Side-chain changes in a nanobody designed against phosphocarrier protein NPr

Target, phosphocarrier protein NPr: MTPEALDSPDETGPRRSATIANRRGLHARAAAKFVKLAATFDAQVIVGHRGTEVSGLSIMGLMMLAAAPGCCIDLRASGNQAEAVLDALCDLIDRKFDED

Starting nanobody, numbered sequentially along the chain: DVQLVESGGGLVQAGGSLRLSCAASGFTHSPVYEYWGRQAPGKGREWVSGIIVRSGSTAYASSVKGRFTISRDNAKNTLYLQMNNLKPEDTALYYCARLFFDGSGNDYISYWGQGTQVTVSS

Computed backbone of the complex, before any changes:
């Protein structure tokens, strides 16, 4: 059987790939900024790294991905603002989480 | 004082067009995100369209995609919404909003305008 999570309705939503560029990577403060930004949008966000997926609304989940500088993470979203939230999150990552 | 002022609303027949403007003044920094929302009588706020200021990337609610176009004029510090093929269900108070990152509070802060009324008659 194919895992239901891999074939969920979220598979049809928009996707982005982004490279972590801030010196500390996806640590607690960066994860908090990510979650706070994502929460302003009416959308669900899933973040993937090295075959592991976590909720983009979970600070602990994001930290456990262990995404260091130079790592590529995958973003996917569903909901009314799915494209908008991904555009906003990619911009945050490109700004190095406003910390460098 | 910061201010967002919408204009360009009015009464229009179904199938018609309007262009909304949102003039910003008093802001010292660029927003992360600018957007249009609307509120129909007796309903909550509905996001309509937004633009990422730095990248220029745009997004639209499914109900308006293909009919509405968001744009910015950076020199005039003005946000626009071109609304074509208007329908009675587009009747609402339309407001613009800005999202900022407040580095001192490490949080995101929103500002809204008062809105401009759009009424679409059949």
């Amino acid at each position: 059987m194919t895992p239901e999570a891999l074939d969920s309705p979220d598979e049809t939503g928009p996707r982005r790939s982004a490279t972590i560029a801030n010196r500390r990577g996806l640590h607690a403060r960066a994860a908090a900024k990510f979650v706070k930004l994502a929460a302003t949008f009416d959308a669900q966000v899933i973040v993937g790294h090295r075959g592991t997926e976590v909720s983009g609304l979970s600070i602990m989940g994001l930290m456990m991905l262990a995404a260091a500088p130079g790592c590529c993470i995958d973003l996917r979203a569903s909901g009314n603002q799915a494209e908008a939230v991904l555009d906003a999150l990619c911009d945050l990552i490109d700004r190095k989480f406003d910390e460098d | 004082d910061v201010q967002l002022v919408e204009s360009g609303g009015g009464l229009v027949q179904a199938g018609g067009s309007l262009r909304l403007s949102c003039a910003a003044s008093g802001f010292t920094h660029s927003p992360v995100y600018e957007y249009w929302g609307r509120q129909a009588p007796g309903k909550g706020r509905e996001w309509v369209s937004g633009i990422i200021v730095r990248s220029g990337s745009t997004a639209y609610a499914s109900s308006v995609k293909g009919r509405f176009t968001i744009s910015r004029d950076n020199a005039k510090n003005t946000l626009y919404l071109q609304m074509n093929n208007l329908k009675p269900e587009d009747t609402a108070l339309y407001y613009c909003a800005r999202l900022f990152f407040d580095g001192s509070g490490n949080d995101y802060i929103s500002y809204w305008g008062q809105g401009t009324q759009v009424t679409v008659s059949s």

All structures and effects described here came from computational prediction, and none was confirmed by experiment.

1. Changing binder tyrosine 33 to valine was predicted to diminish binding sharply relative to the starting design, which served as the first reference. Tyr33, in CDR1, had rested against Phe41 in a target loop, whereas the variant could not be placed reliably on the target. Valine was probably too short to replace the aromatic contact.

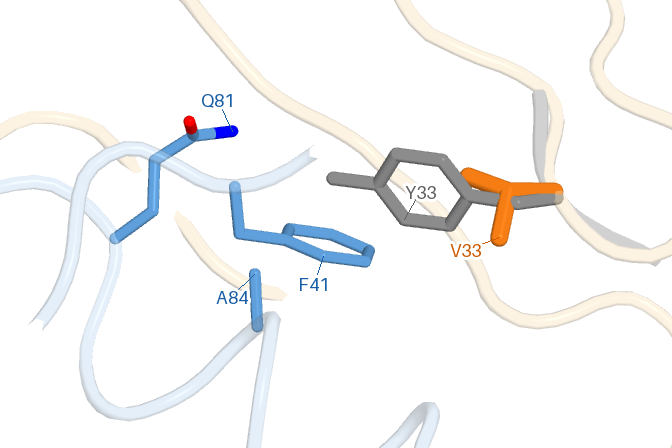
Tyrosine 33 to valine, overlaid on the reference pose near target Phe41, with the old side chain in gray, the new one in orange and target residues in blue. Dashes in these pictures mark polar contacts in a single prediction; only those that persist from model to model count as bonds in the text.

2. When binder alanine 59 was changed to leucine, predicted affinity fell steeply. Ala59, in CDR2, had lain against Glu83 and Ala84 on a target helix. No dependable complex emerged with leucine, suggesting that the space suited a methyl group but not a larger, branched chain.

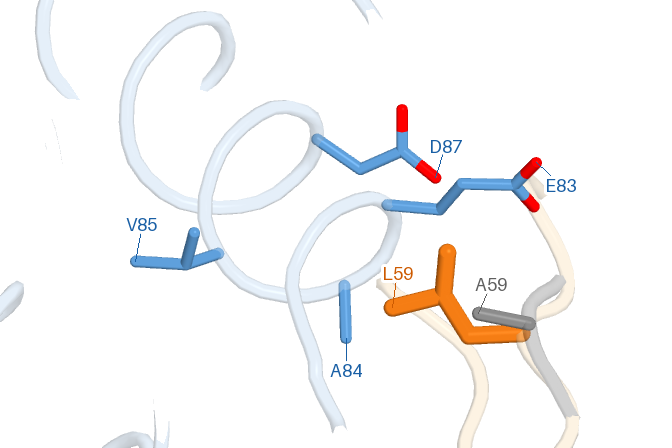
Alanine 59 to leucine, overlaid on the reference pose beside target Glu83 and Ala84.

3. Changing binder isoleucine 52 to histidine had a strongly negative predicted effect. This CDR2 isoleucine had covered target Asp87, Ala88 and Asp91, and its replacement left the binding mode uncertain. A flat, polar ring may have fitted the helix surface around Ala88 less well than an aliphatic chain.

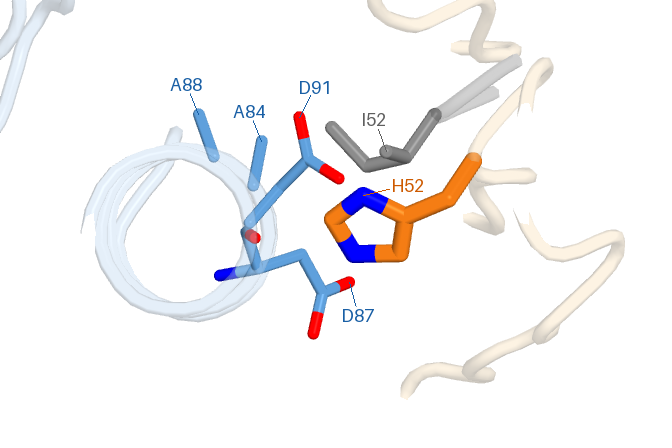
Isoleucine 52 to histidine, with target Ala84, Asp87, Ala88 and Asp91.

4. With binder arginine 54 changed to tyrosine, the design ranked far worse. Arg54, in CDR2, had formed a salt bridge with target Asp91 and leaned against target Arg95. The variant had no well-defined position on the target, plausibly because a neutral ring could not maintain the charge pairing.

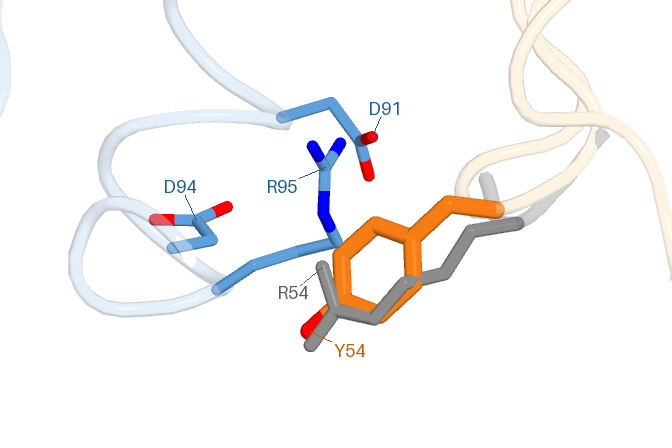
Arginine 54 to tyrosine, superimposed on the reference pose near target Asp91, Asp94 and Arg95.

5. Changing binder asparagine 106 to threonine left computed binding essentially unchanged. Asn106, in CDR3, had made a backbone hydrogen bond to target Lys36. Threonine also hydrogen-bonded to that lysine and added packing against target Ala32, Lys33 and Lys36. The extra contact brought no evident benefit, and the starting design remained the reference.

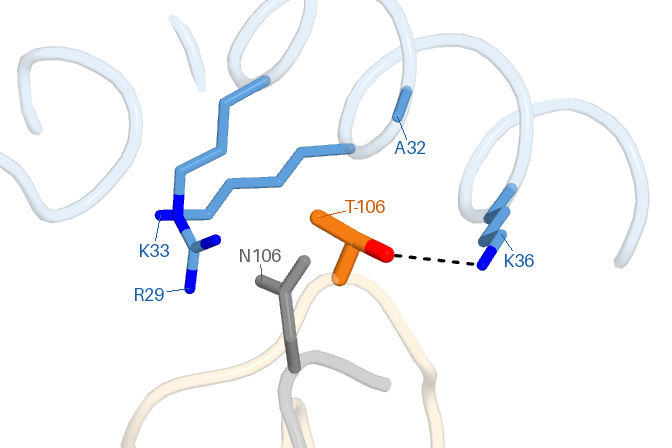
Asparagine 106 to threonine, with target Ala32, Lys33 and Lys36.

6. Changing binder serine 55 to threonine was predicted to boost binding greatly. Ser55, in CDR2, had made no persistent contact, whereas threonine, with its additional methyl group, settled against target Asp91. The neighboring binder Arg54 gained a salt bridge with target Asp94, although it also lay close to the like charge of target Arg95. The new packing and charge pairing apparently outweighed any repulsion, and this variant became the reference.

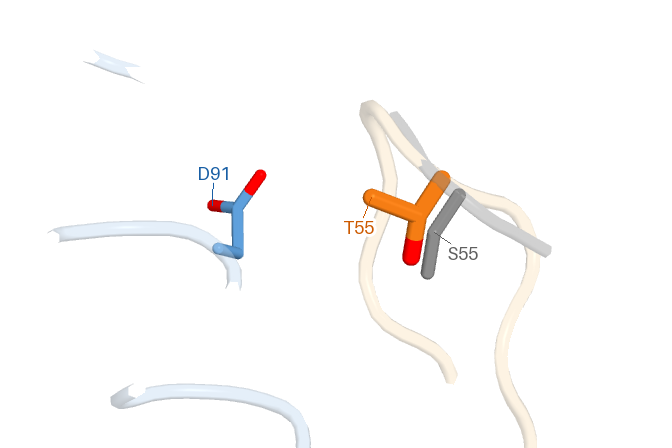
Serine 55 to threonine, with target Asp91.

7. When binder tyrosine 108 was changed to phenylalanine, computed binding went down markedly. In the reference, this CDR3 tyrosine had contacted Lys33, Lys36 and Leu37 on a target helix. Phenylalanine kept the latter two but lost Lys33, and binder Thr55 lost its contact with target Asp91. The hydroxyl group may therefore have helped to seat the binder across the wider interface.

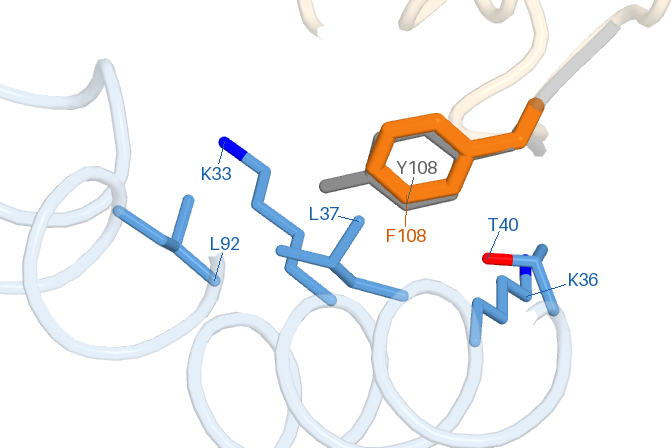
Tyrosine 108 to phenylalanine, with target Lys33, Lys36 and Leu37.

8. Changing binder arginine 54 to lysine caused a large fall in predicted affinity. Arg54 had by now bridged both Asp91 and Asp94 of the target, and the lysine variant yielded no trustworthy arrangement of the two proteins. Positive charge alone seemed insufficient, perhaps because engaging both carboxylates required the broad guanidinium group.

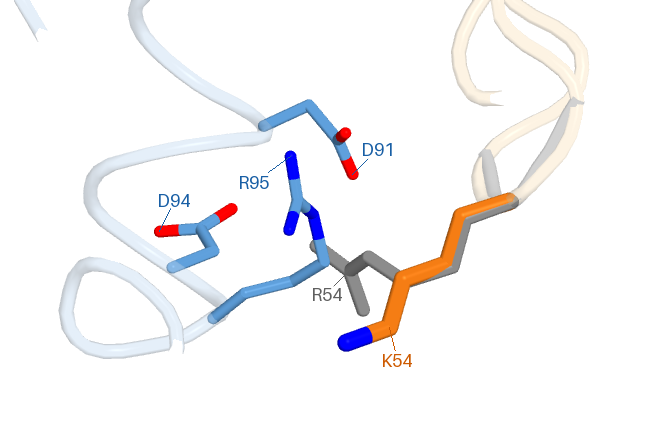
Arginine 54 to lysine, overlaid on the reference pose near target Asp91, Asp94 and Arg95.

9. With binder aspartate 107 changed to tryptophan, the design ranked much worse. Both residues at this CDR3 position only grazed target Lys36, so the contacts did not explain the result. An effect on the shape of the loop was one possibility.

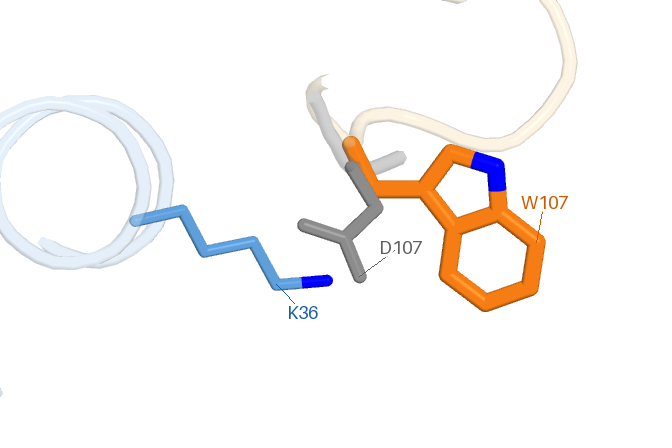
Aspartate 107 to tryptophan, with target Lys36.

10. The predicted effect of changing binder tyrosine 33 to methionine was strongly negative. Tyrosine had packed against target Phe41, but with methionine the placement of the binder became doubtful. Since neither valine nor this longer, flexible chain substituted for it, hydrophobicity alone appeared inadequate, and the ring or its hydroxyl probably mattered.

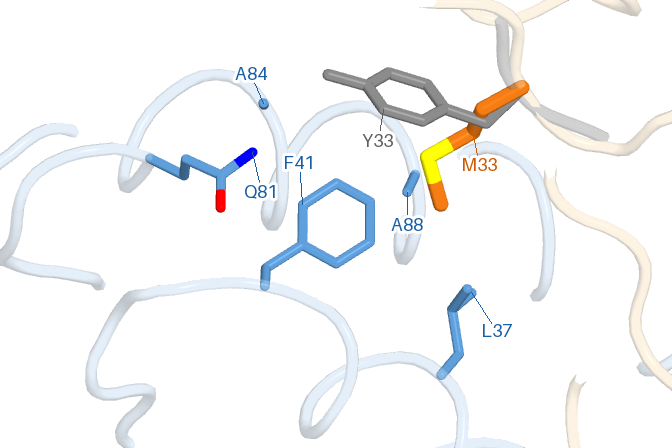
Tyrosine 33 to methionine, superimposed on the reference pose near target Leu37, Phe41 and Ala84.

11. Changing binder arginine 54 to isoleucine sent computed binding far down. The short, nonpolar side chain could not reproduce the salt bridges to target Asp91 and Asp94, a likely reason why no reliable complex was obtained.

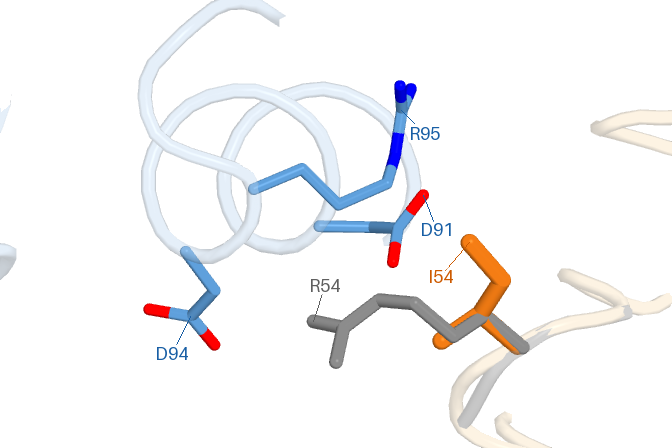
Arginine 54 to isoleucine, laid onto the reference pose beside target Asp91, Asp94 and Arg95.

12. When binder asparagine 106 was changed to proline, predicted affinity fell. Proline lay against target Ala32, Lys33 and Lys36, but the backbone hydrogen bond to Lys36 disappeared. Elsewhere, binder Phe101 gained contact with target Asp98, and binder Asp107 formed a salt bridge with target Lys36. Threonine had packed similarly at no cost while retaining a hydrogen bond, which pointed to the missing bond or to proline's rigid backbone as the cause.

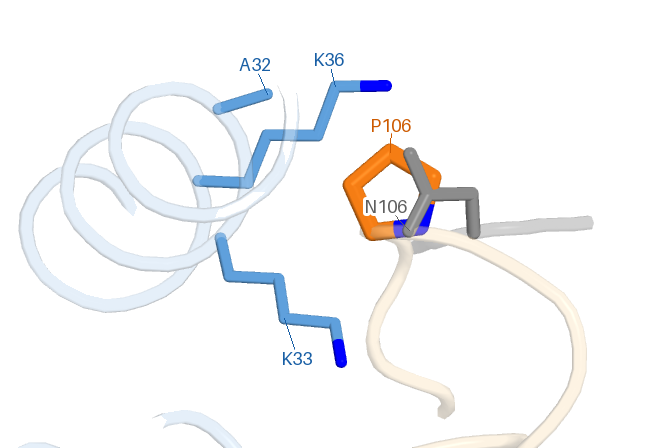
Asparagine 106 to proline, with target Ala32, Lys33 and Lys36.

13. On changing binder serine 57 to arginine, predicted affinity rose. Ser57, in CDR2, had touched target Asp87, and arginine kept that contact while adding a salt bridge to it. This attraction seemed to exceed the cost of approaching the positively charged target Arg16. The variant, carrying both Thr55 and Arg57, became the reference.

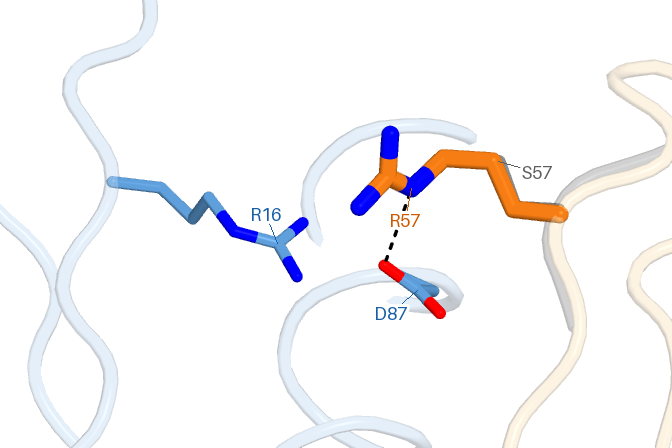
Serine 57 to arginine, with target Arg16 and Asp87.

14. Changing binder isoleucine 52 to tyrosine was predicted to diminish binding severely. Isoleucine had fitted against target Asp87, Ala88 and Asp91, whereas the variant lacked a convincing binding mode. Together with the histidine result, this suggested that the patch accommodated rings poorly.

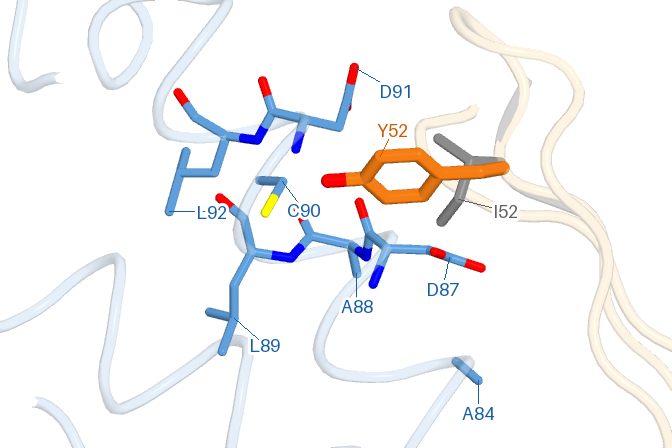
Isoleucine 52 to tyrosine, overlaid on the reference pose near target Asp87, Ala88 and Asp91.

15. With binder isoleucine 109 changed to phenylalanine, the design ranked about level with the reference. Neither side chain at this CDR3 position made lasting contact with the target, consistent with the neutral outcome. The change was not carried forward.

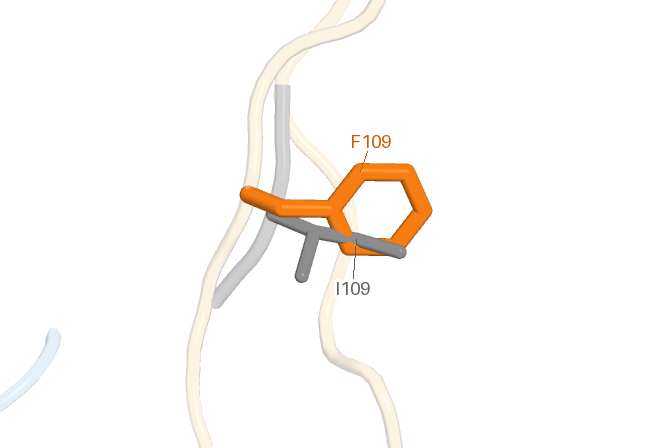
Isoleucine 109 to phenylalanine, with no target residue near enough to be drawn.

16. Changing binder arginine 54 to leucine had a large negative predicted effect. Leucine offered no charge to pair with target Asp91 and Asp94, and the binder's position was again unresolved. As with tyrosine, lysine and isoleucine, the likely deficit was the guanidinium group at the end of a long side chain.

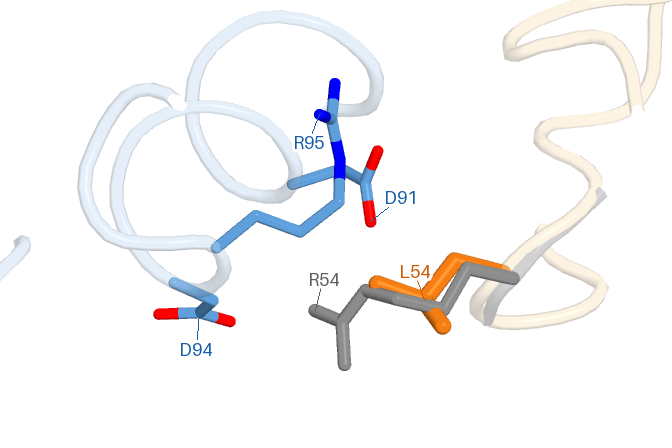
Arginine 54 to leucine, superimposed on the reference pose near target Asp91, Asp94 and Arg95.

17. When binder arginine 57 was changed to glutamate, computed binding went down sharply. Arginine had paired with target Asp87, and the charge-reversed variant could not be positioned with confidence. Repulsion from Asp87 probably outweighed any attraction to the nearby target Arg16.

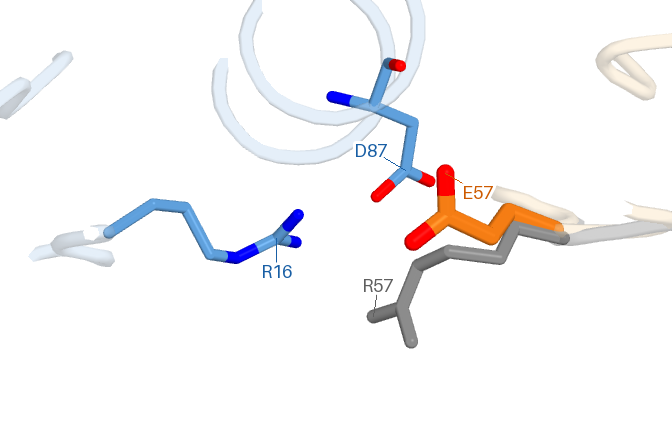
Arginine 57 to glutamate, overlaid on the reference pose near target Arg16 and Asp87.

The best design combined serine 55 to threonine with serine 57 to arginine. It ranked far better than the starting design, and its interface was predicted with confidence.

Final sequence: DVQLVESGGGLVQAGGSLRLSCAASGFTHSPVYEYWGRQAPGKGREWVSGIIVRTGRTAYASSVKGRFTISRDNAKNTLYLQMNNLKPEDTALYYCARLFFDGSGNDYISYWGQGTQVTVSS

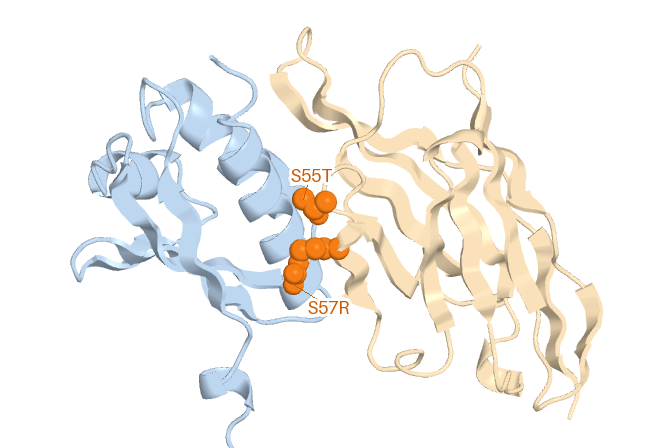
The whole final complex, with the target in pale blue, the binder in pale orange and the changed side chains, Thr55 and Arg57, as orange spheres.

Overall, the predictions favored a binder whose CDR2 complemented the target's acidic helix in charge and shape. This meant arginine at position 54 for target Asp91 and Asp94, arginine at 57 for Asp87, and threonine at 55 against Asp91, supported by the aliphatic Ile52 and the small Ala59. Outside CDR2, they favored tyrosine at 33 against target Phe41, tyrosine at 108 against target Lys36 and Leu37, and a residue at 106 that preserved a hydrogen bond to Lys36. Binder Trp47 lay against target Gln81 and Ala84, and binder Phe101 against target Lys33, but neither was varied.

The predictions disfavored every tested replacement of binder Arg54, even lysine, as well as negative charge at 57, rings at 52 and added bulk at 59. They also argued against nonaromatic chains at 33, proline at 106, tryptophan at 107 and removal of the hydroxyl at 108.